Scientist: The target is a Rhizobium death-on-curing family protein: MSKDPRWVTAEQVIALNEVIVQSTGEKHFVRDEASLDGALNRPLSYYQYEGVSEVHFLAAYLILAIGKAHAFEQGNKRTAWAAGRLFIHNNGYFLEISEGSQSFVATMVEHLMIDENTVDVLIAWLGDHIHAA

The starting minibinder is: MEKIKEELVEKLKDYNAIVHAKKSDDGSEVIFVRPAPGLFVLIEEEGAKLERSDGKVLYDVPLEDFDVDELVEAIEENL

Structure prediction before any mutation:
């Protein structure tokens, strides 16, 4: 267990959505909790059955899965991103994002929802910005 | 944008580059390029920007001024 990833929980993701949407006056509402639970199992399945153990790969798959699940009324993309960052930090790394890179990240996550093959760009980007704590 | 993607694939073929061209539902297009570890390019209707992973901007022009050879040169200077 000490070598297993420290997964984010549905409760944590829901809490992230609440904070995110409150900051913009948007509605915090969980439309589909089962879809969220399914999304959280996707990176776990990659780890268990496909041998994917690198934190930035698992984080990228988590971001994709939460964003595609559309479990929230509002803030799905931002919540997916925040959950991925939380997963990285839970697992002993940190992600440094300069202010100048924020538009690249936003555009990348937006297009990830349109074409999931964008996840390869996200994996590479995370790998280049992740640091061991 | 298709021609830009094709030129980039050709000119970066000797690198382990990632090149993705994506089209949004509204018809707008973007090109994502990771030519080498730590370098990232976004090409969109507003312009083309090359950034290093520490946030340093190495090339930033409006799309009307964009030149694939200048971008490739900026990439190669920062490998």
């Amino acid at each position: 267990m000490s070598k297993d990833p420290r997964w984010v929980t549905a409760e944590q993701v829901i809490a992230l959505n609440e904070v995110i949407v409150q900051s913009t006056g948007e509605k915090h509402f969980v439309r589909d909790e089962a879809s969220l639970d399914g999304a959280l199992n996707r990176p776990l399945s990659y780890y268990q059955y496909e041998g994917v153990s690198e934190v930035h790969f698992l984080a990228a798959y988590l971001i994709l899965a939460i964003g595609k699940a559309h479990a929230f009324e509002q803030g799905n993309k931002r919540t997916a991103w925040a959950a991925g960052r939380l997963f990285i930090h839970n697992n002993g790394y940190f992600l440094e994002i300069s202010e100048g890179s924020q538009s690249f990240v936003a555009t990348m996550v937006e297009h990830l929802m349109i074409d999931e093959n964008t996840v390869d760009v996200l994996i590479a980007w995370l790998g280049d910005h992740i640091h061991a704590a | 944008m298709e021609k830009i993607k094709e030129e980039l694939v050709e000119k970066l073929k000797d690198y382990n580059a990632i090149v993705h061209a994506k089209k949004s539902d509204d018809g707008s297009e973007v090109i994502f390029v990771r030519p080498a570890p730590g370098l990232f390019v976004l090409i969109e209707e507003e312009g083309a920007k090359l950034e290093r992973s520490d946030g340093k901007v190495l090339y930033d022009v409006p799309l009307e001024d964009f030149d694939v050879d200048e971008l490739v040169e900026a990439i190669e200077e920062n490998l």

All structures and binding outcomes here are computed, not measured.

The first mutant changes binder phenylalanine 40 to aspartate, leucine 42 to valine and aspartate 54 to leucine. Phe40 lies against target Phe104, Ala124, Trp125, Asp128 and His129, Leu42 meets Phe104 and Thr107, and Asp54 grazes Ser98. Does this reduce binding?

Colleague: Yes, predicted binding falls sharply, with no reliable placement. Putting a charge into an aromatic patch is probably costly, though the mutations aren't separated.

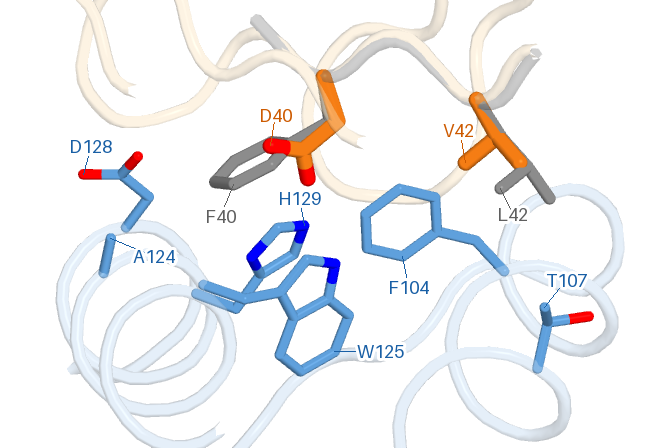
Phenylalanine 40 to aspartate and leucine 42 to valine near target Phe104 and Trp125, with old side chains gray, new ones orange and target residues blue. These views use one predicted model apiece and draw its polar contacts as dashes; the text counts only contacts that most of the models share.

Scientist: How would leucine 42 to phenylalanine, glutamate 44 to arginine and serine 53 to aspartate change the interaction? Glu44 brushes target Thr107, and Ser53 makes a backbone hydrogen bond with target His129.

Colleague: It would be expected to weaken greatly, and docking is uncertain. The larger ring may crowd target Phe104.

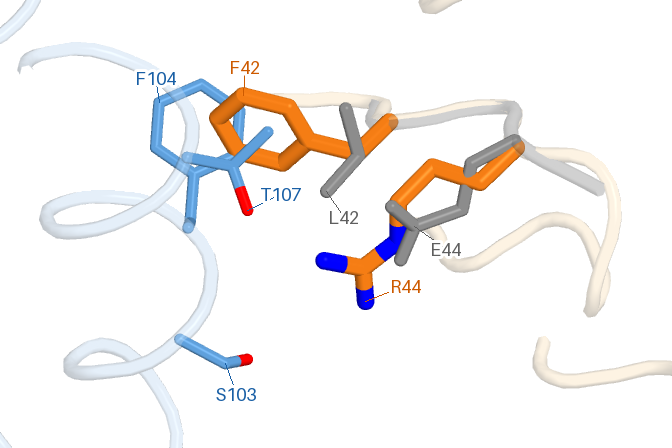
Leucine 42 to phenylalanine and glutamate 44 to arginine near target Phe104 and Thr107.

Scientist: Verdict on valine 30 to glutamate with glutamate 51 to aspartate? Val30 rests against target His111, while Glu51 skims Gly100, Ser101 and Phe104.

Colleague: Detrimental, by prediction, with no trustworthy arrangement. Burying a carboxylate in Val30's place may be unfavorable.

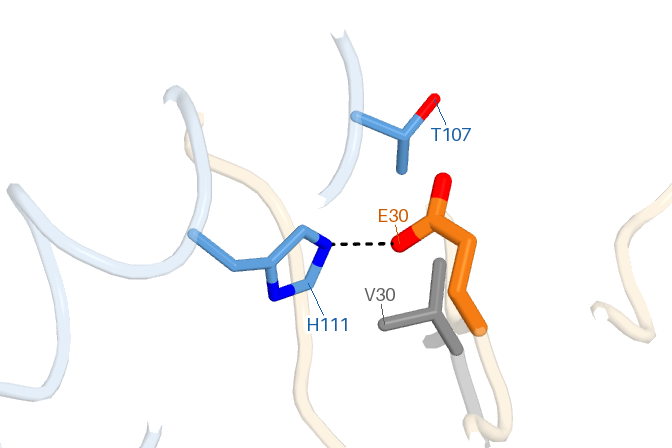
Valine 30 to glutamate near target Thr107 and His111.

Scientist: Do lysine 22 to serine, leucine 39 to phenylalanine and valine 41 to aspartate reduce binding? Lys22 touches target His111 and forms a salt bridge with Asp115. Leu39 has no steady partner, and Val41 grazes target Phe104.

Colleague: No, predicted binding rises greatly, making this the incumbent. Ser22 gives up the salt bridge but hydrogen-bonds to target His111, while Phe39 and Asp41 make only glancing contact. Binder Glu51 gains a hydrogen bond to target Ser101's backbone, and Ser53 loses its bond to His129 but now touches Asp128. The compact serine may let the strand settle better, but credit belongs to all three together.

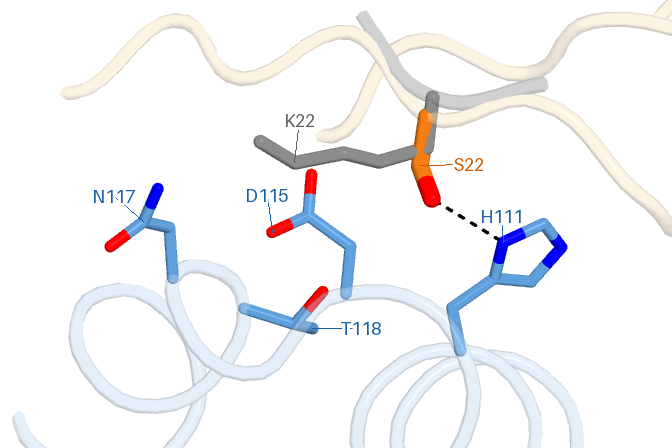
Lysine 22 to serine near target His111 and Asp115.

Scientist: From there, how would serine 22 to asparagine, arginine 34 to valine and proline 37 to lysine change things? Arg34 touches target Ala124 and pairs with Asp128, which Pro37 brushes.

Colleague: Modelled binding would weaken greatly, leaving no dependable structure. Disturbing polar contacts with both target His111 and Asp128 could explain it.

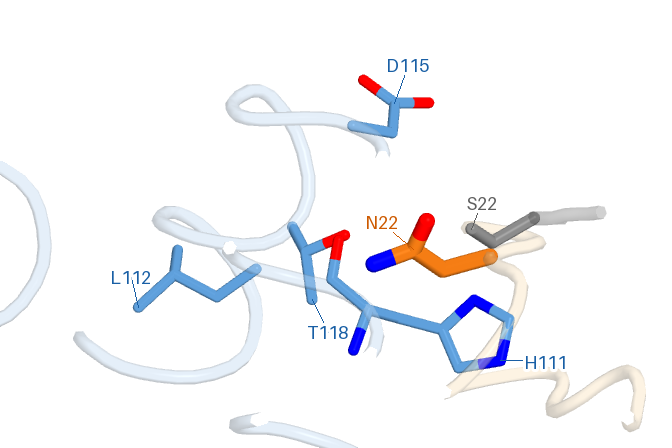
Serine 22 to asparagine near target His111 and Asp115.

Scientist: Verdict on lysine 5 to tyrosine and valine 72 to isoleucine? Both sit in the binder's helices, without steady target contact.

Colleague: Beneficial, by prediction, so this becomes the incumbent. Neither new residue holds on to the target, so contacts don't explain the gain.

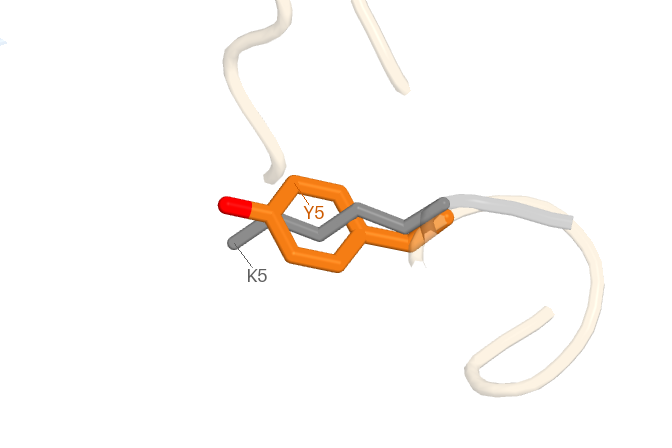
Lysine 5 to tyrosine, with no target residue close enough to draw.

Scientist: Do isoleucine 18 to valine, arginine 34 to valine and aspartate 41 to leucine reduce binding? Ile18 skims target Asp120, Val121 and Ala124, Arg34 holds its salt bridge, and Asp41 grazes target Phe104.

Colleague: Yes, computed binding drops. Val18 sits closer to target Asp120 and Val121, and Leu41 remains marginal. Val34 keeps Ala124, which binder Phe40 loses, but cannot pair with Asp128. That missing salt bridge is a plausible cause.

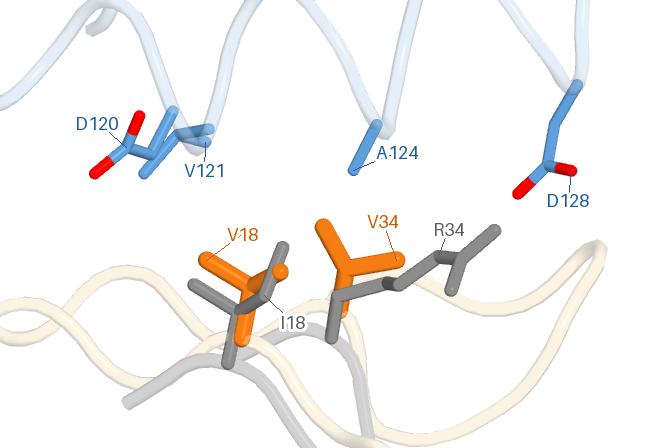
Arginine 34 to valine and isoleucine 18 to valine near target Val121, Ala124 and Asp128.

Scientist: How would aspartate 25 to glycine, serine 53 to aspartate and glycine 55 to aspartate change the interaction? In these loops, Asp25 brushes target Ile114, Ser53 meets Asp128 and His129, and Gly55 brushes Ser98.

Colleague: It would be predicted to weaken. Gly25 loses contact, and Asp55 hydrogen-bonds to target Ser98. Asp53 only skims target Asp128 and His129, perhaps because the two carboxylates repel.

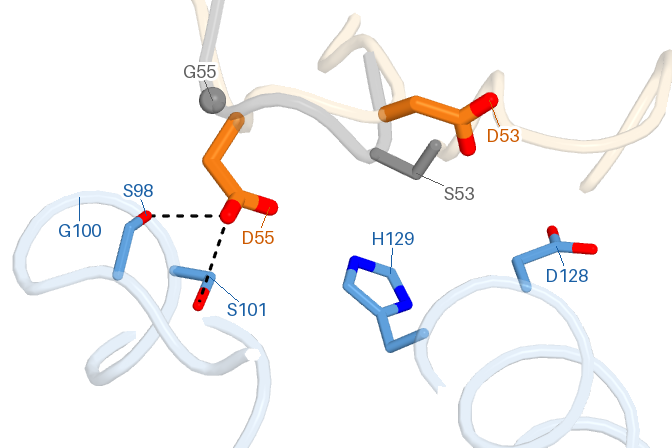
Serine 53 to aspartate and glycine 55 to aspartate near target Ser98, Asp128 and His129.

Scientist: Verdict on alanine 21 to methionine and arginine 34 to tyrosine? Ala21 grazes target Asp115, and Arg34 pairs with target Asp128.

Colleague: Strongly detrimental in the prediction. Met21 stays peripheral. Tyr34 hydrogen-bonds to target Asp128, but binder Phe40 loses Asp128 and His129, and Leu42 loses Phe104. A neutral ring seems a poor substitute for arginine's charge and flexibility.

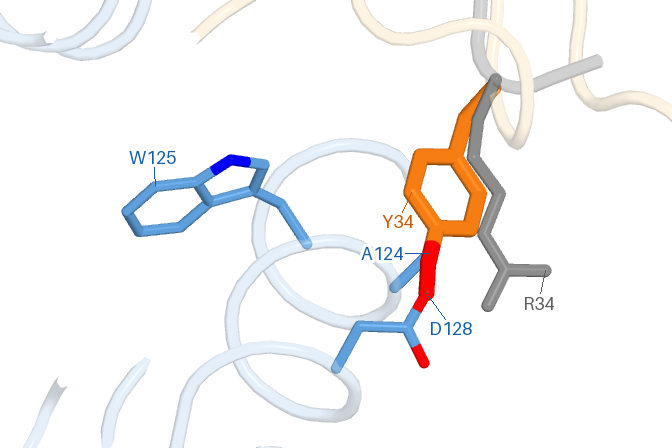
Arginine 34 to tyrosine near target Ala124, Trp125 and Asp128.

Scientist: Do phenylalanine 32 to glutamine and phenylalanine 40 to serine reduce binding? Phe32 contacts target Phe104, Thr107, Met108, His111 and Val121, while Phe40 covers the adjoining patch around Trp125.

Colleague: Yes, predicted binding falls steeply. Gln32 keeps only target Val121, and Ser40 only Phe104. These smaller polar groups probably leave the hydrophobic surface poorly covered.

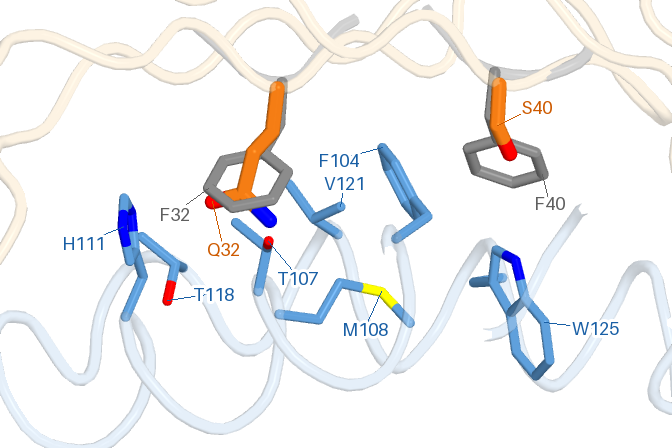
Phenylalanine 32 to glutamine and phenylalanine 40 to serine near target Phe104, Val121 and Trp125.

Scientist: How would phenylalanine 32 to leucine and phenylalanine 40 to methionine, at those same patches, change it?

Colleague: It would again weaken greatly in the model. Leu32 loses target Thr107 and His111, and Met40 retains just Phe104 and Trp125. Hydrophobicity alone seems insufficient, and broad, flat rings likely fit better.

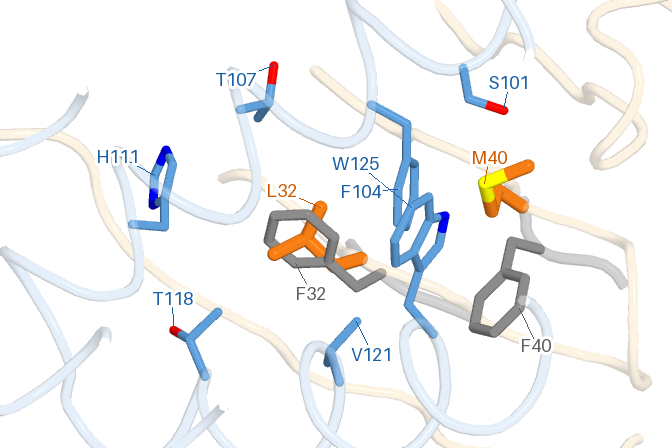
Phenylalanine 32 to leucine and phenylalanine 40 to methionine near target Phe104, His111 and Trp125.

Scientist: Verdict on histidine 20 to leucine, serine 24 to glutamine and serine 53 to glutamate? His20 touches target Asn117 and Val121 and hydrogen-bonds to Thr118. Ser24 bonds to target His111, and Ser53 adjoins Asp128 and His129.

Colleague: Predicted to be strongly detrimental. Leu20 loses target Thr118, Gln24 switches its hydrogen bond to Glu110, and Glu53 brings negative charge beside Asp128. Any of these could contribute.

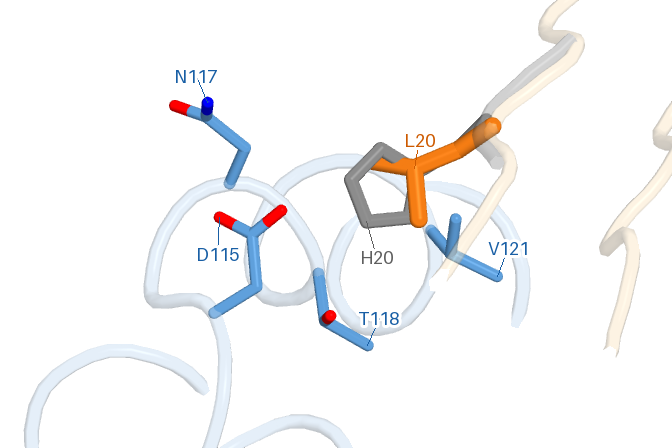
Histidine 20 to leucine near target Asn117, Thr118 and Val121.

Scientist: Do lysine 23 to glutamate, phenylalanine 32 to histidine and phenylalanine 40 to glutamine reduce binding? Lys23 skims target His111 and Ile114, and the rings flank target Phe104.

Colleague: Yes, expected binding drops sharply, and no convincing complex emerges. Histidine keeps a ring, but both phenylalanine replacements are probably too polar for this surface.

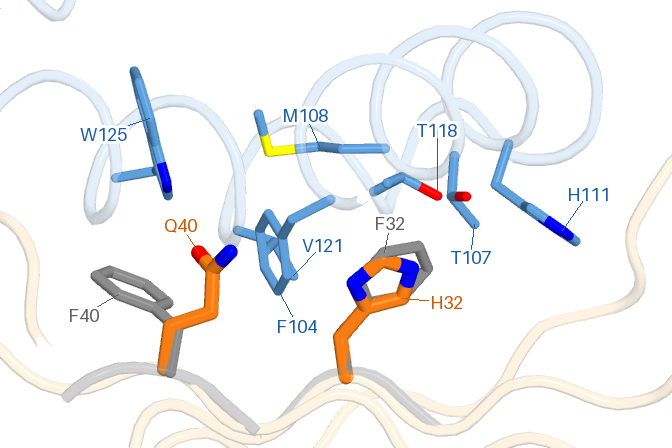
Phenylalanine 32 to histidine and phenylalanine 40 to glutamine near target Phe104, Met108 and Trp125.

Scientist: How would serine 22 to glutamine and valine 30 to leucine change the interaction? Both old residues touch target His111, Ser22 with a hydrogen bond.

Colleague: It would be predicted to weaken greatly, with the binder's position unresolved. Both replacements are larger, suggesting crowding around that histidine.

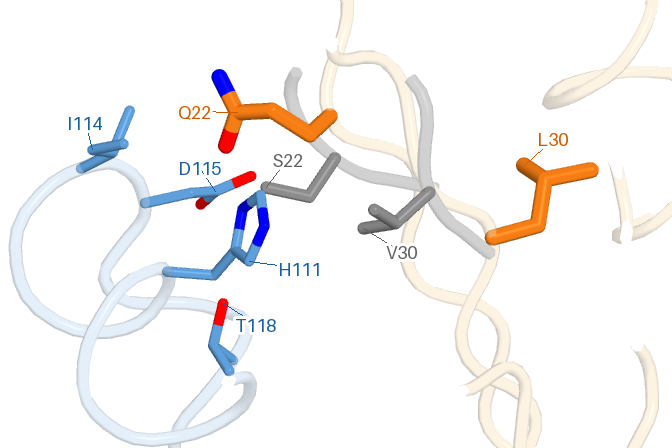
Serine 22 to glutamine and valine 30 to leucine near target His111 and Asp115.

Scientist: Verdict on valine 30 to asparagine, glutamate 44 to serine and serine 53 to lysine? Val30 meets target His111, Glu44 now has no steady partner, and Ser53 meets target Asp128 and His129.

Colleague: Detrimental, as modelled. Asn30 hydrogen-bonds to target His111 and Lys53 to Asp128's backbone, while Ser44 stays uninvolved. The new bonds may not repay the cost of stripping water from these polar groups.

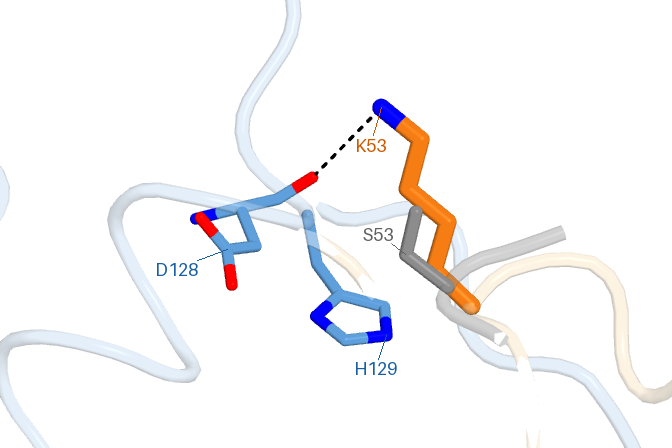
Serine 53 to lysine near target Asp128 and His129.

Scientist: Do proline 37 to phenylalanine and phenylalanine 40 to tryptophan reduce binding? Pro37 brushes target Asp128, and Phe40 lies against Phe104 and Trp125.

Colleague: Yes, predicted binding falls greatly, and the binder shifts. Trp40 has no steady contact, Phe37 grazes target Phe104, and binder Gly38 loses its backbone hydrogen bond to Asp128. The indole may be too bulky, or the loop may need its proline.

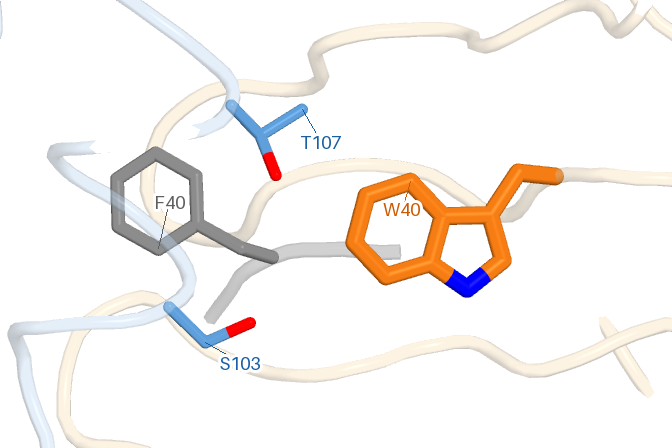
Phenylalanine 40 to tryptophan near target Ser103 and Thr107, with the old binder laid onto the new pose.

Scientist: Which design is best overall?

Colleague: The incumbent, carrying lysine 22 to serine, leucine 39 to phenylalanine, valine 41 to aspartate, lysine 5 to tyrosine and valine 72 to isoleucine. Its interface is confidently modelled, and its predicted binding far exceeds the start's.

Its sequence is: MEKIYEELVEKLKDYNAIVHASKSDDGSEVIFVRPAPGFFDLIEEEGAKLERSDGKVLYDVPLEDFDVDELIEAIEENL

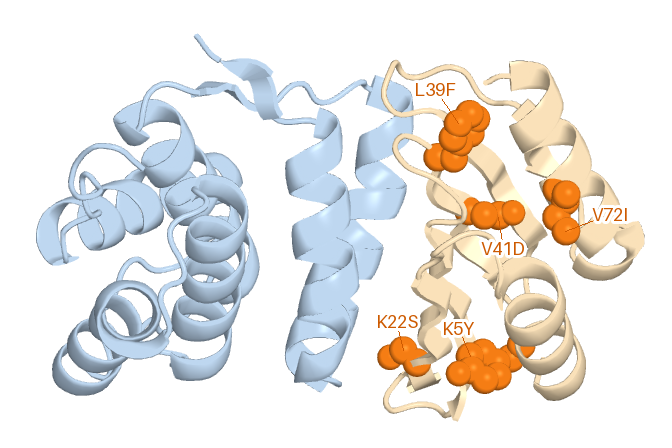
The final complex, with the target pale blue, the binder pale orange and side chains that differ from the start as orange spheres.

Scientist: What does this target want from a binder?

Colleague: The predictions favor a sheet laying Phe32, Phe40 and Leu42 across the target's helices, around Phe104, Met108, Val121 and Trp125. Target His111 suits small neighbors: binder Ser22 and Ser24 for hydrogen bonds, and Val30 for nonpolar contact. At the edges, binder His20 bonds to target Thr118 and Lys49 to Gly100's backbone, while Arg34's positive charge and Gly38's backbone hold target Asp128.

Though every mutant combines changes, the predictions argue against replacing either central phenylalanine, enlarging binder positions 22 or 30, removing Arg34, or putting either charge in place of Ser53.